# Antibody recognition of a bacterial CRM domain

A glutamate on a helix of the target, a bacterial CRM domain-containing protein, lies where the heavy and light chains of the starting antibody Fv meet. Aromatic side chains and a lysine surround it, while the target offers an adjacent arginine and further acidic residues nearby. All structures and binding effects described here are computed, and none has been measured.

Target sequence: MTGAQRAEFRKAANTLKPIFQIGKEDIGENLIKSVDEALTKRELIKLAVLETSSLTAKEAAAALAERTGAEMIQCIGRKFVLYRQKPEE

Starting design: VH: QVQLVQSGAEVKKPGASVKVSCKASGYTFTRYYMHWVRQAPGQGLEWVGWINPKNGVTFYAQKFRGRVTMTRDTSISTAYMELSRLRSDDTAVYYCARKPVGRKRYGGALDPWGRGTLVTVSS VL: QAVLTQPPSVSGAPGQRVTISCTGSSSNIGAGEDVHWYQQLPGTAPKLLIYENNKRASGVPDRFSGSKSGTSASLAITGLQAEDEADYYCQSVDSRTQDYVFGGGTQLTVL

Folding the sequences together gives this model.
């Protein structure tokens, strides 16, 4: 991803609303599967980390990016944005 | 042909630091997370953490936070693990291991492993 | 102590079947996390045997198989051979901490 591409994704991320919440269940297989499906469909998604999570937003973003092969675009406060390019075809 | 070649054995005194290297070849270094796992003599495997070589983001096991630093140099396809304030119970073989892409994309297995670097901490 | 529990040792005669258990908890195997298995021959690095519960790594003979149920997993070795004498480790991920976690290891002796 180029610097210009990243800047464009960060701009787009500002208007996104969270579609997943990370709470006291933290990052389980069901969440990973749902995030994977959402990344395949939307490419760019926002998540929120609730106070009930044992992970900080930065930790959750890093871990979920690793589990899904996504790239972290933005992490501000308790929210973060992941990007993953759709499979070609 | 995928290889992980680690630096040689080290002998350190308590309180010192050690930096172990892991040079990758036979694949695109920045596409795969690199993990570090240690094994004390006669003991089991213990996960230390991982680094994303593409962007340098790290994630450390809670036990090692504050003492471990993982870095990489993408120009020479090499990952590093530095452990500070060494104690005698840090004596172990330190392995690097790659996380490949599985059928579930990211299934959590580690393959291949380096041959290990023995770090001995003795007074 | 190891997060995943394995028996410290198992043994079997050539040609027999042995199994090695791996017991986790609701925060790892019980949360749906996959289990992977490694073989460590004496003096060598671990080698991936089974990934994603039941899939054999490249070059691993079909006499090695894996399964997962509830909070536990099992590695089965049939047609036991002298070269199978090694340490075996299970591995998963903790869904709460995202730590990679290992079993304590099982020493397999071929009699």
């Amino acid at each position: 991803m180029t610097g210009a591409q990243r800047a464009e994704f960060r701009k787009a991320a500002n208007t996104l609303k969270p579609i997943f919440q990370i709470g006291k269940e933290d990052i389980g297989e069901n969440l990973i599967k749902s995030v994977d499906e959402a990344l395949t469909k939307r490419e760019l998604i926002k998540l929120a980390v609730l106070e009930t999570s044992s992970l900080t937003a930065k930790e959750a973003a890093a871990a979920l990016a690793e589990r899904t092969g996504a790239e972290m675009i933005q992490c501000i406060g308790r929210k973060f944005v992941l990007y993953r390019q759709k499979p070609e075809e | 042909q995928v290889q992980l070649v680690q630096s040689g054995a080290e002998v350190k005194k308590p309180g010192a630091s050690v930096k172990v290297s892991c040079k990758a070849s036979g694949y695109t270094f920045t596409r795969y997370y690199m993990h570090w796992v240690r094994q004390a003599p006669g003991q089991g495997l213990e996960w230390v953490g991982w680094i994303n070589p593409k962007n340098g983001v790290t994630f450390y096991a809670q036990k090692f936070r504050g003492r471990v630093t993982m870095t990489r140099d993408t120009s020479i396809s090499t990952a590093y693990m530095e452990l500070s304030r060494l104690r005698s119970d840090d004596t172990a073989v330190y392995y690097c291991a790659r996380k490949p892409v599985g059928r579930k994309r990211y299934g959590g297995a580690l393959d291949p492993w380096g041959r290990g670097t023995l770090v001995t901490v003795s007074s | 102590q190891a997060v995943l529990t394995q028996p410290p040792s198992v043994s079997g005669a050539p040609g027999q079947r042995v199994t090695i258990s791996c017991t986790g908890s609701s925060s790892n195997i019980g949360a749906g996390e996959d289990v992977h298995w490694y073989q460590q021959l004496p003096g060598t690095a671990p080698k991936l045997l089974i990934y994603e519960n039941n899939k054999r790594a490249s070059g691993v003979p079909d006499r090695f198989s894996g399964s997962k149920s509830g909070t536990s997993a099992s590695l089965a070795i049939t047609g036991l051979q002298a070269e199978d004498e090694a340490d075996y480790y299970c591995q998963s991920v903790d869904s709460r901490t995202q730590d990679y976690v290992f079993g304590g290891g099982t020493q397999l002796t071929v009699l």

The glutamate is target Glu66 and its neighbour is Arg67. Numbering is sequential along each chain and follows no antibody convention. Each step mutates the baseline, the best design so far.

## 1. Heavy-chain R105E

Heavy-chain Arg105, in CDR-H3, has no stable contact with the target. Reversing its charge leaves predicted affinity essentially unchanged, and the baseline stands. Glutamate finds no partner either, which probably explains the indifference.

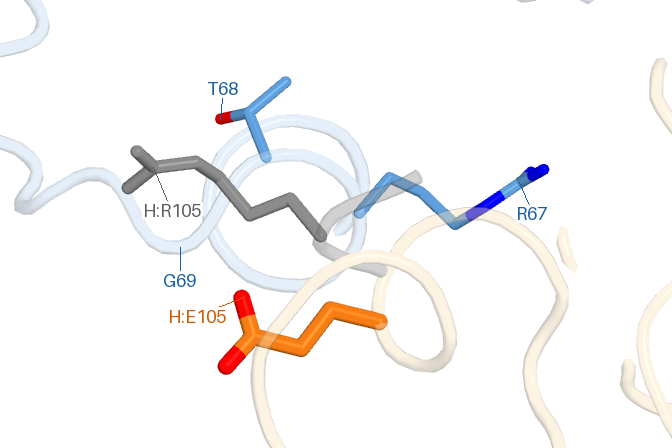
Heavy-chain R105E near target Arg67, Thr68 and Gly69, with the old side chain (gray) overlaid on the new pose, the new side chain orange and target residues blue. Here and below, any dashes link polar atoms that lie close in one sampled model; the discussion ignores those that don't recur across predictions.

## 2. Light-chain Q98E

Light-chain Gln98, in CDR-L3, rests against target Ile27 and Ala63 and hydrogen-bonds to Arg67 and the Ile27 backbone. The glutamate variant scores far below the baseline and is discarded. It cannot be placed reliably on the target. Although similar in shape, glutamate lacks the amide's hydrogen-bond donor, so it plausibly forfeits the backbone bond while bringing charge into a packed site.

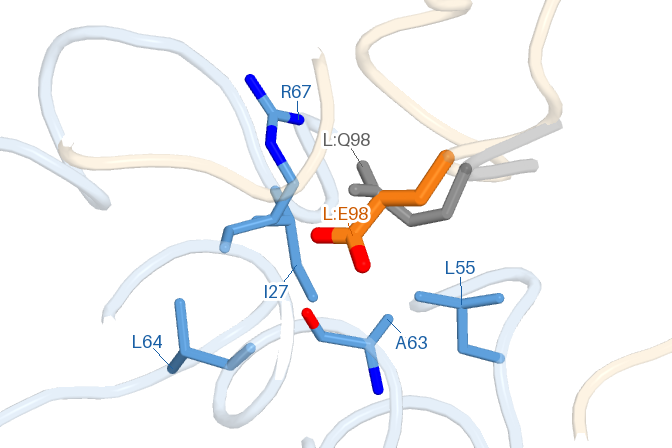
Light-chain Q98E overlaid on the earlier pose, with target Ile27, Leu55, Ala63, Leu64 and Arg67.

## 3. Heavy-chain Y33F

Heavy-chain Tyr33, in CDR-H1, lies against target Glu66. Phenylalanine is predicted to bind worse, so tyrosine stays. The new ring still meets Glu66; the hydroxyl appears to matter, but the contacts do not show why.

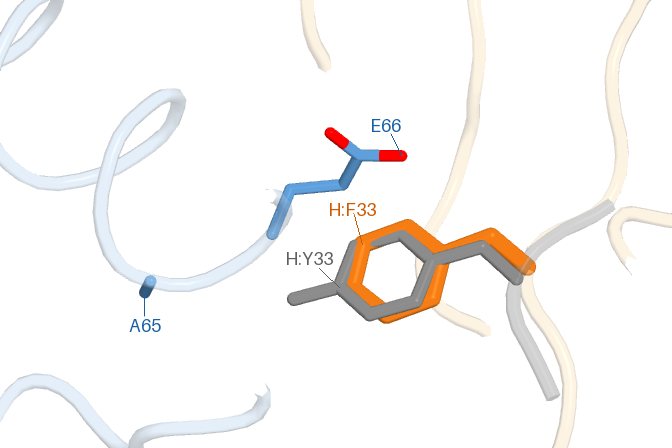
Heavy-chain Y33F beside target Ala65 and Glu66.

## 4. Heavy-chain A109I/light-chain D99E

Neither heavy-chain Ala109 in CDR-H3 nor light-chain Asp99 in CDR-L3 consistently touches the target. The double mutant comes out ahead in the prediction and becomes the baseline. The larger replacements also make no lasting contact. An effect on loop conformation is conceivable, but neither mutation can be credited alone.

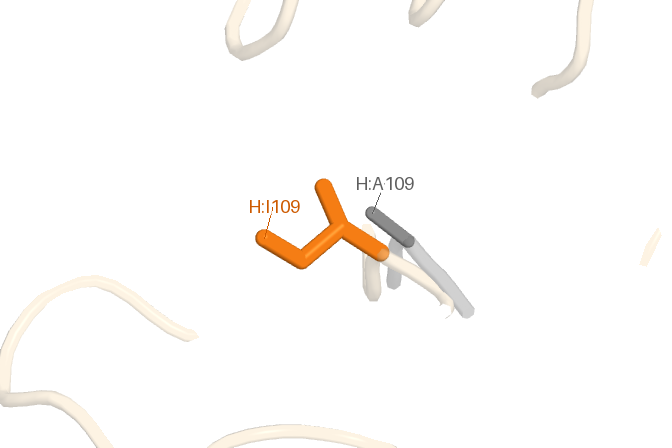
Heavy-chain A109I, with no target residue close enough to draw.

## 5. Heavy-chain Y106K

This mutation puts lysine in place of heavy-chain Tyr106, a CDR-H3 residue without a regular target partner. The variant scores level with the baseline and is not retained. Lysine likewise stays unengaged, suggesting that positive charge adds little unless it reaches an acidic group.

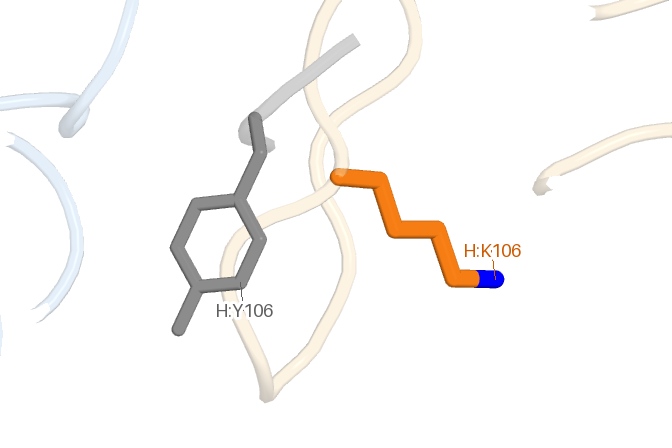
Heavy-chain Y106K, with the old binder overlaid on the new pose and no target residue in range.

## 6. Heavy-chain Y33K

Lysine now replaces the heavy-chain Tyr33 ring that flanks target Glu66. Predicted affinity decreases sharply, and the mutation is dropped. No dependable pose emerges, despite the apparent opportunity for a salt bridge. Together with step 3, this suggests that the position needs the whole tyrosine side chain, for which a complementary charge is no substitute.

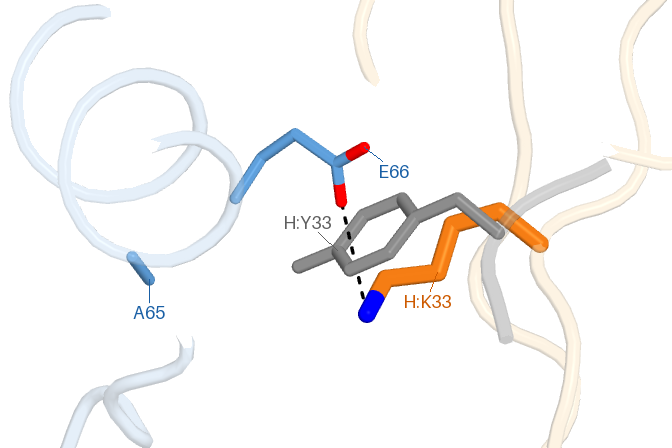
Heavy-chain Y33K beside target Ala65 and Glu66.

## 7. Heavy-chain R31F

Heavy-chain Arg31, in CDR-H1, makes no persistent target contact. Phenylalanine is predicted to be tolerated without benefit, leaving the baseline in place. It too remains free of the target. Elsewhere, heavy-chain Arg105 gains a salt bridge to target Asp36, and heavy-chain Arg103 is no longer near the like charge of target Arg84, apparently to little net effect.

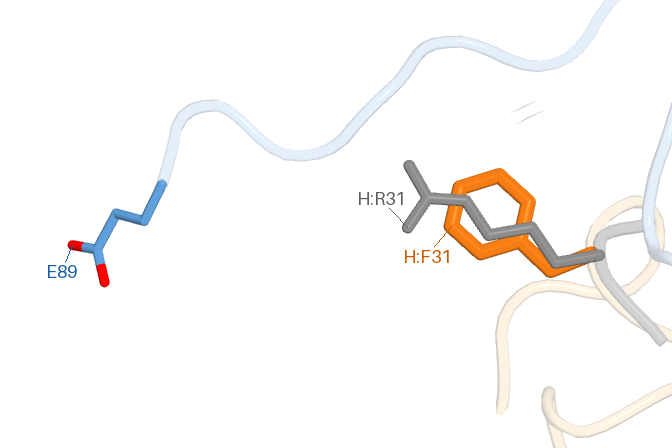
Heavy-chain R31F with target Glu89.

## 8. Heavy-chain G108D

Heavy-chain Gly108, in CDR-H3, has no side chain and no steady hold on the target. With aspartate here, predicted affinity increases, and the mutation is carried forward. Asp108 lies against target Arg67 and forms a salt bridge with it. That pairing seems to outweigh its proximity to the negative charges of target Glu29 and Glu66.

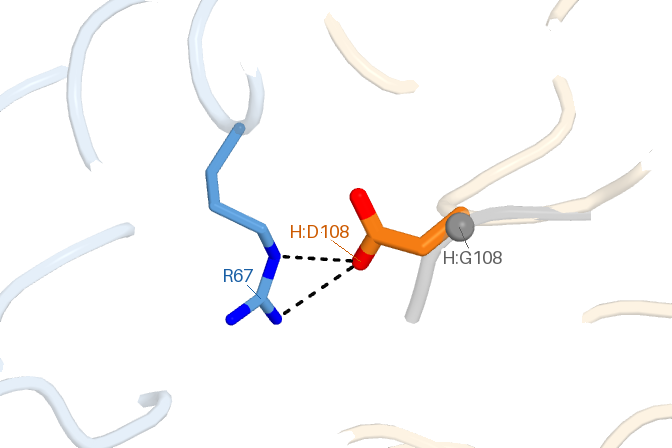
Heavy-chain G108D beside target Arg67.

## 9. Heavy-chain G107T

The adjacent heavy-chain Gly107 also lacks a stable contact. Threonine makes no appreciable difference to predicted binding and is not adopted. Its side chain gains no partner, so the position appears to have room but little to offer it.

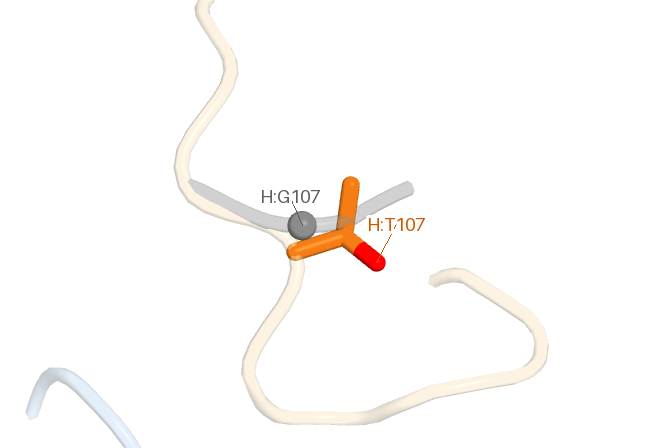
Heavy-chain G107T, with no target residue near enough to show.

## 10. Heavy-chain D108G/L110F

Heavy-chain Asp108, paired with target Arg67, reverts to glycine, while Leu110, a noncontacting residue of the same loop, becomes phenylalanine. This variant comes out behind in the prediction, and the baseline is kept. Neither new residue engages the target. Heavy-chain Phe59 also loses its packing against target Ala63, and light-chain Arg96 its backbone hydrogen bond to target Ser54. Given step 8, the missing salt bridge is a likely contributor, although the effect of Phe110 is not isolated.

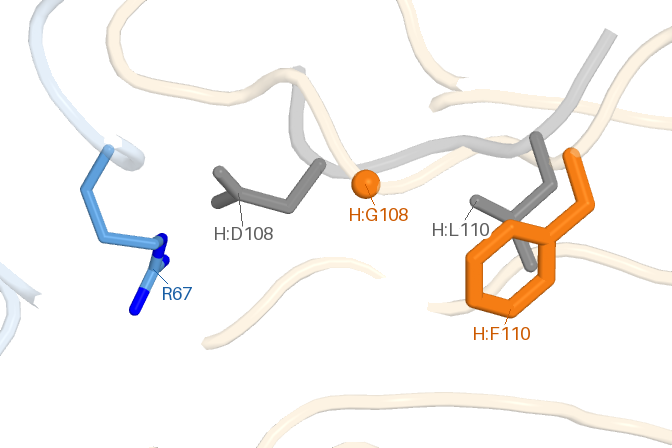
Heavy-chain D108G/L110F with target Arg67.

## 11. Heavy-chain K54S/light-chain Y100R

Heavy-chain Lys54, in CDR-H2, forms a salt bridge with target Glu71; light-chain Tyr100, in CDR-L3, leans on target Glu66 and hydrogen-bonds to it. The combination is predicted to be damaging and is rejected. Ser54 has no stable contact, while Arg100 forms a salt bridge with Glu66 but sits near the positive target Arg67. Heavy-chain Asp108 also stops packing against Arg67. The new ion pair presumably fails to repay these costs, though blame cannot be divided between the mutations.

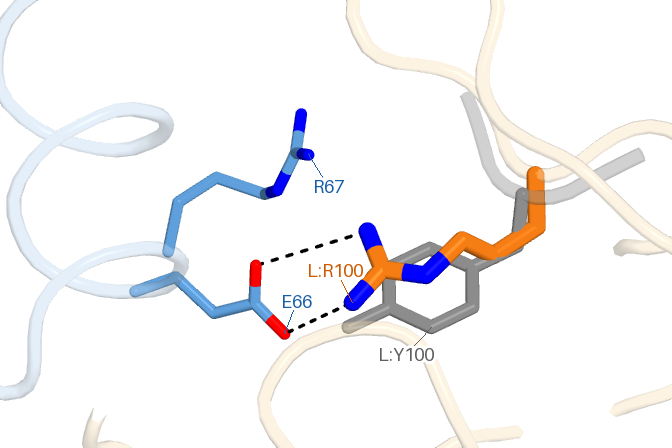
Light-chain Y100R beside target Glu66 and Arg67.

## 12. Heavy-chain K99L

Heavy-chain Lys99, in CDR-H3, lies along target Glu66, pairing with its carboxylate and hydrogen-bonding to its backbone. The leucine variant is predicted to bind far worse and is set aside. The pose shifts, leaving Leu99 just grazing target Thr2 and Ala4. Heavy-chain His35 loses a hydrogen bond to Glu66, and heavy-chain Phe59 parts from target Ala63. The lysine's charged amino group probably helps fix the antibody's position.

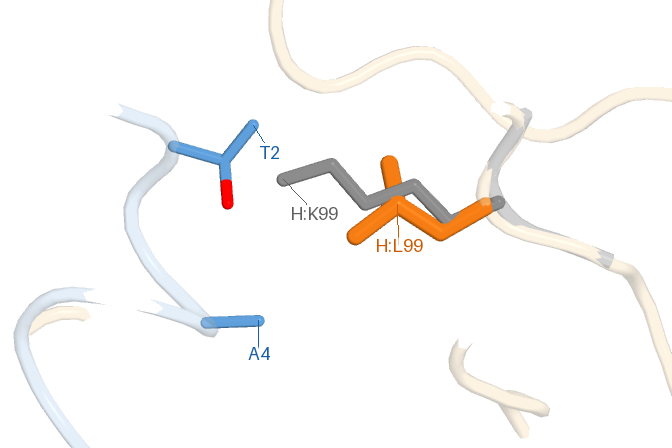
Heavy-chain K99L with target Thr2 and Ala4, the old binder overlaid on the new pose.

## 13. Heavy-chain K54H/light-chain R96T

Heavy-chain Lys54 pairs with target Glu71. Light-chain Arg96, in CDR-L3, forms a salt bridge with target Asp26 and hydrogen-bonds to the target Lys24 backbone and, through its own backbone, to target Ser54. The double mutant falls far behind in the prediction and is not kept. Its pose is too uncertain to assign contacts. Losing positive charge opposite both acidic residues is a plausible cause, but neither mutation is tested alone.

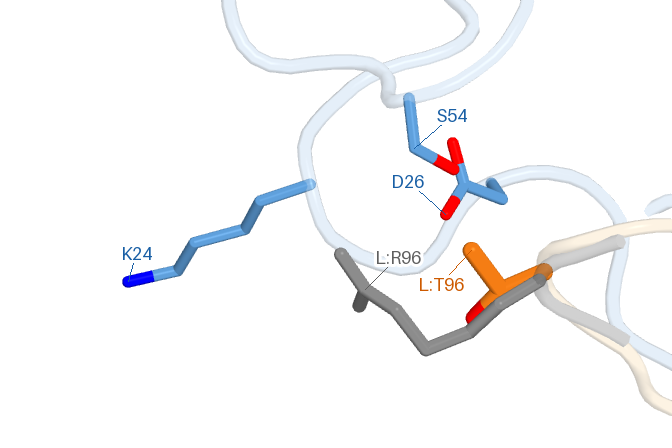
Light-chain R96T overlaid on the earlier pose, with target Lys24, Asp26 and Ser54.

## 14. Light-chain D34S

Light-chain Asp34, in CDR-L1, sits near target Glu29. Serine is predicted to be advantageous and joins the baseline. It makes no sustained contact, so the gain most likely reflects relief of repulsion between the carboxylates.

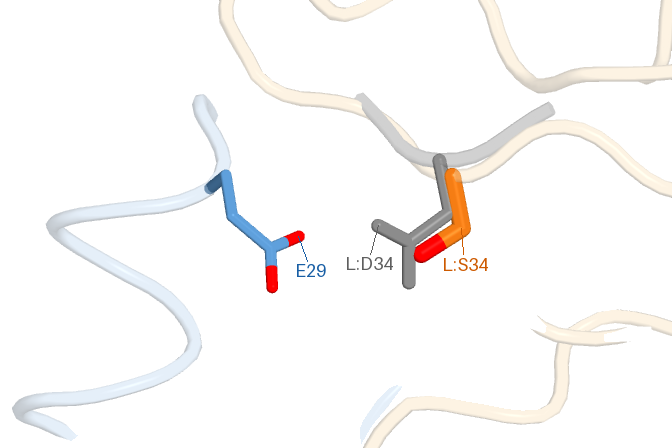
Light-chain D34S with target Glu29.

## 15. Light-chain T97S

Light-chain Thr97, in CDR-L3, only brushes target Leu55. The serine variant scores about the same as the baseline, which is retained. Serine keeps that marginal contact, and light-chain Arg96 gains packing against target Asp26. The threonine methyl group appears dispensable.

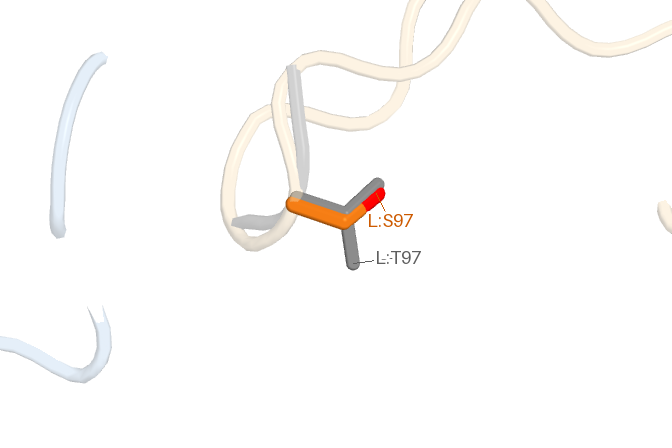
Light-chain T97S, with no target residue within drawing distance.

## The final design and the preferences of the site

The best design is the baseline from step 14, carrying heavy-chain G108D/A109I and light-chain D34S/D99E. It is predicted to bind far better than the starting antibody, and its interface is modelled with confidence.

Final design: VH: QVQLVQSGAEVKKPGASVKVSCKASGYTFTRYYMHWVRQAPGQGLEWVGWINPKNGVTFYAQKFRGRVTMTRDTSISTAYMELSRLRSDDTAVYYCARKPVGRKRYGDILDPWGRGTLVTVSS VL: QAVLTQPPSVSGAPGQRVTISCTGSSSNIGAGESVHWYQQLPGTAPKLLIYENNKRASGVPDRFSGSKSGTSASLAITGLQAEDEADYYCQSVDSRTQEYVFGGGTQLTVL

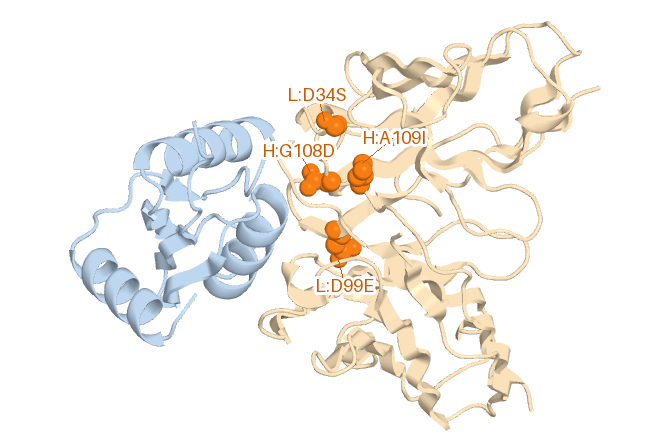
The final complex, with the target pale blue, the binder pale orange and side chains that differ from the start as orange spheres.

The predictions favor enclosing target Glu66 with a lysine at heavy-chain 99 and a tyrosine at heavy-chain 33. Light-chain Tyr100 and heavy-chain His35 and Trp50 complete this setting, though their individual contributions are untested. Target Arg67 is well served by an aspartate at heavy-chain 108, alongside light-chain Glu33, and by the neutral amide of light-chain Gln98, which also reaches the target Ile27 backbone.

Around this centre, the modelled interface places basic side chains opposite acidic ones: heavy-chain Lys54 and Arg65 face target Glu71 and Glu59, respectively, and light-chain Arg96 faces target Asp26. Near target Glu29, neutral serine is preferred to aspartate at light-chain 34. Heavy-chain Ile109 and light-chain Glu99 are favored as a pair, for reasons the contacts leave open. The predictions argue against charging light-chain 98, replacing heavy-chain Tyr33 with phenylalanine or lysine, or making heavy-chain 99 hydrophobic. They favor added charge where it reaches an opposite charge without displacing an existing interaction.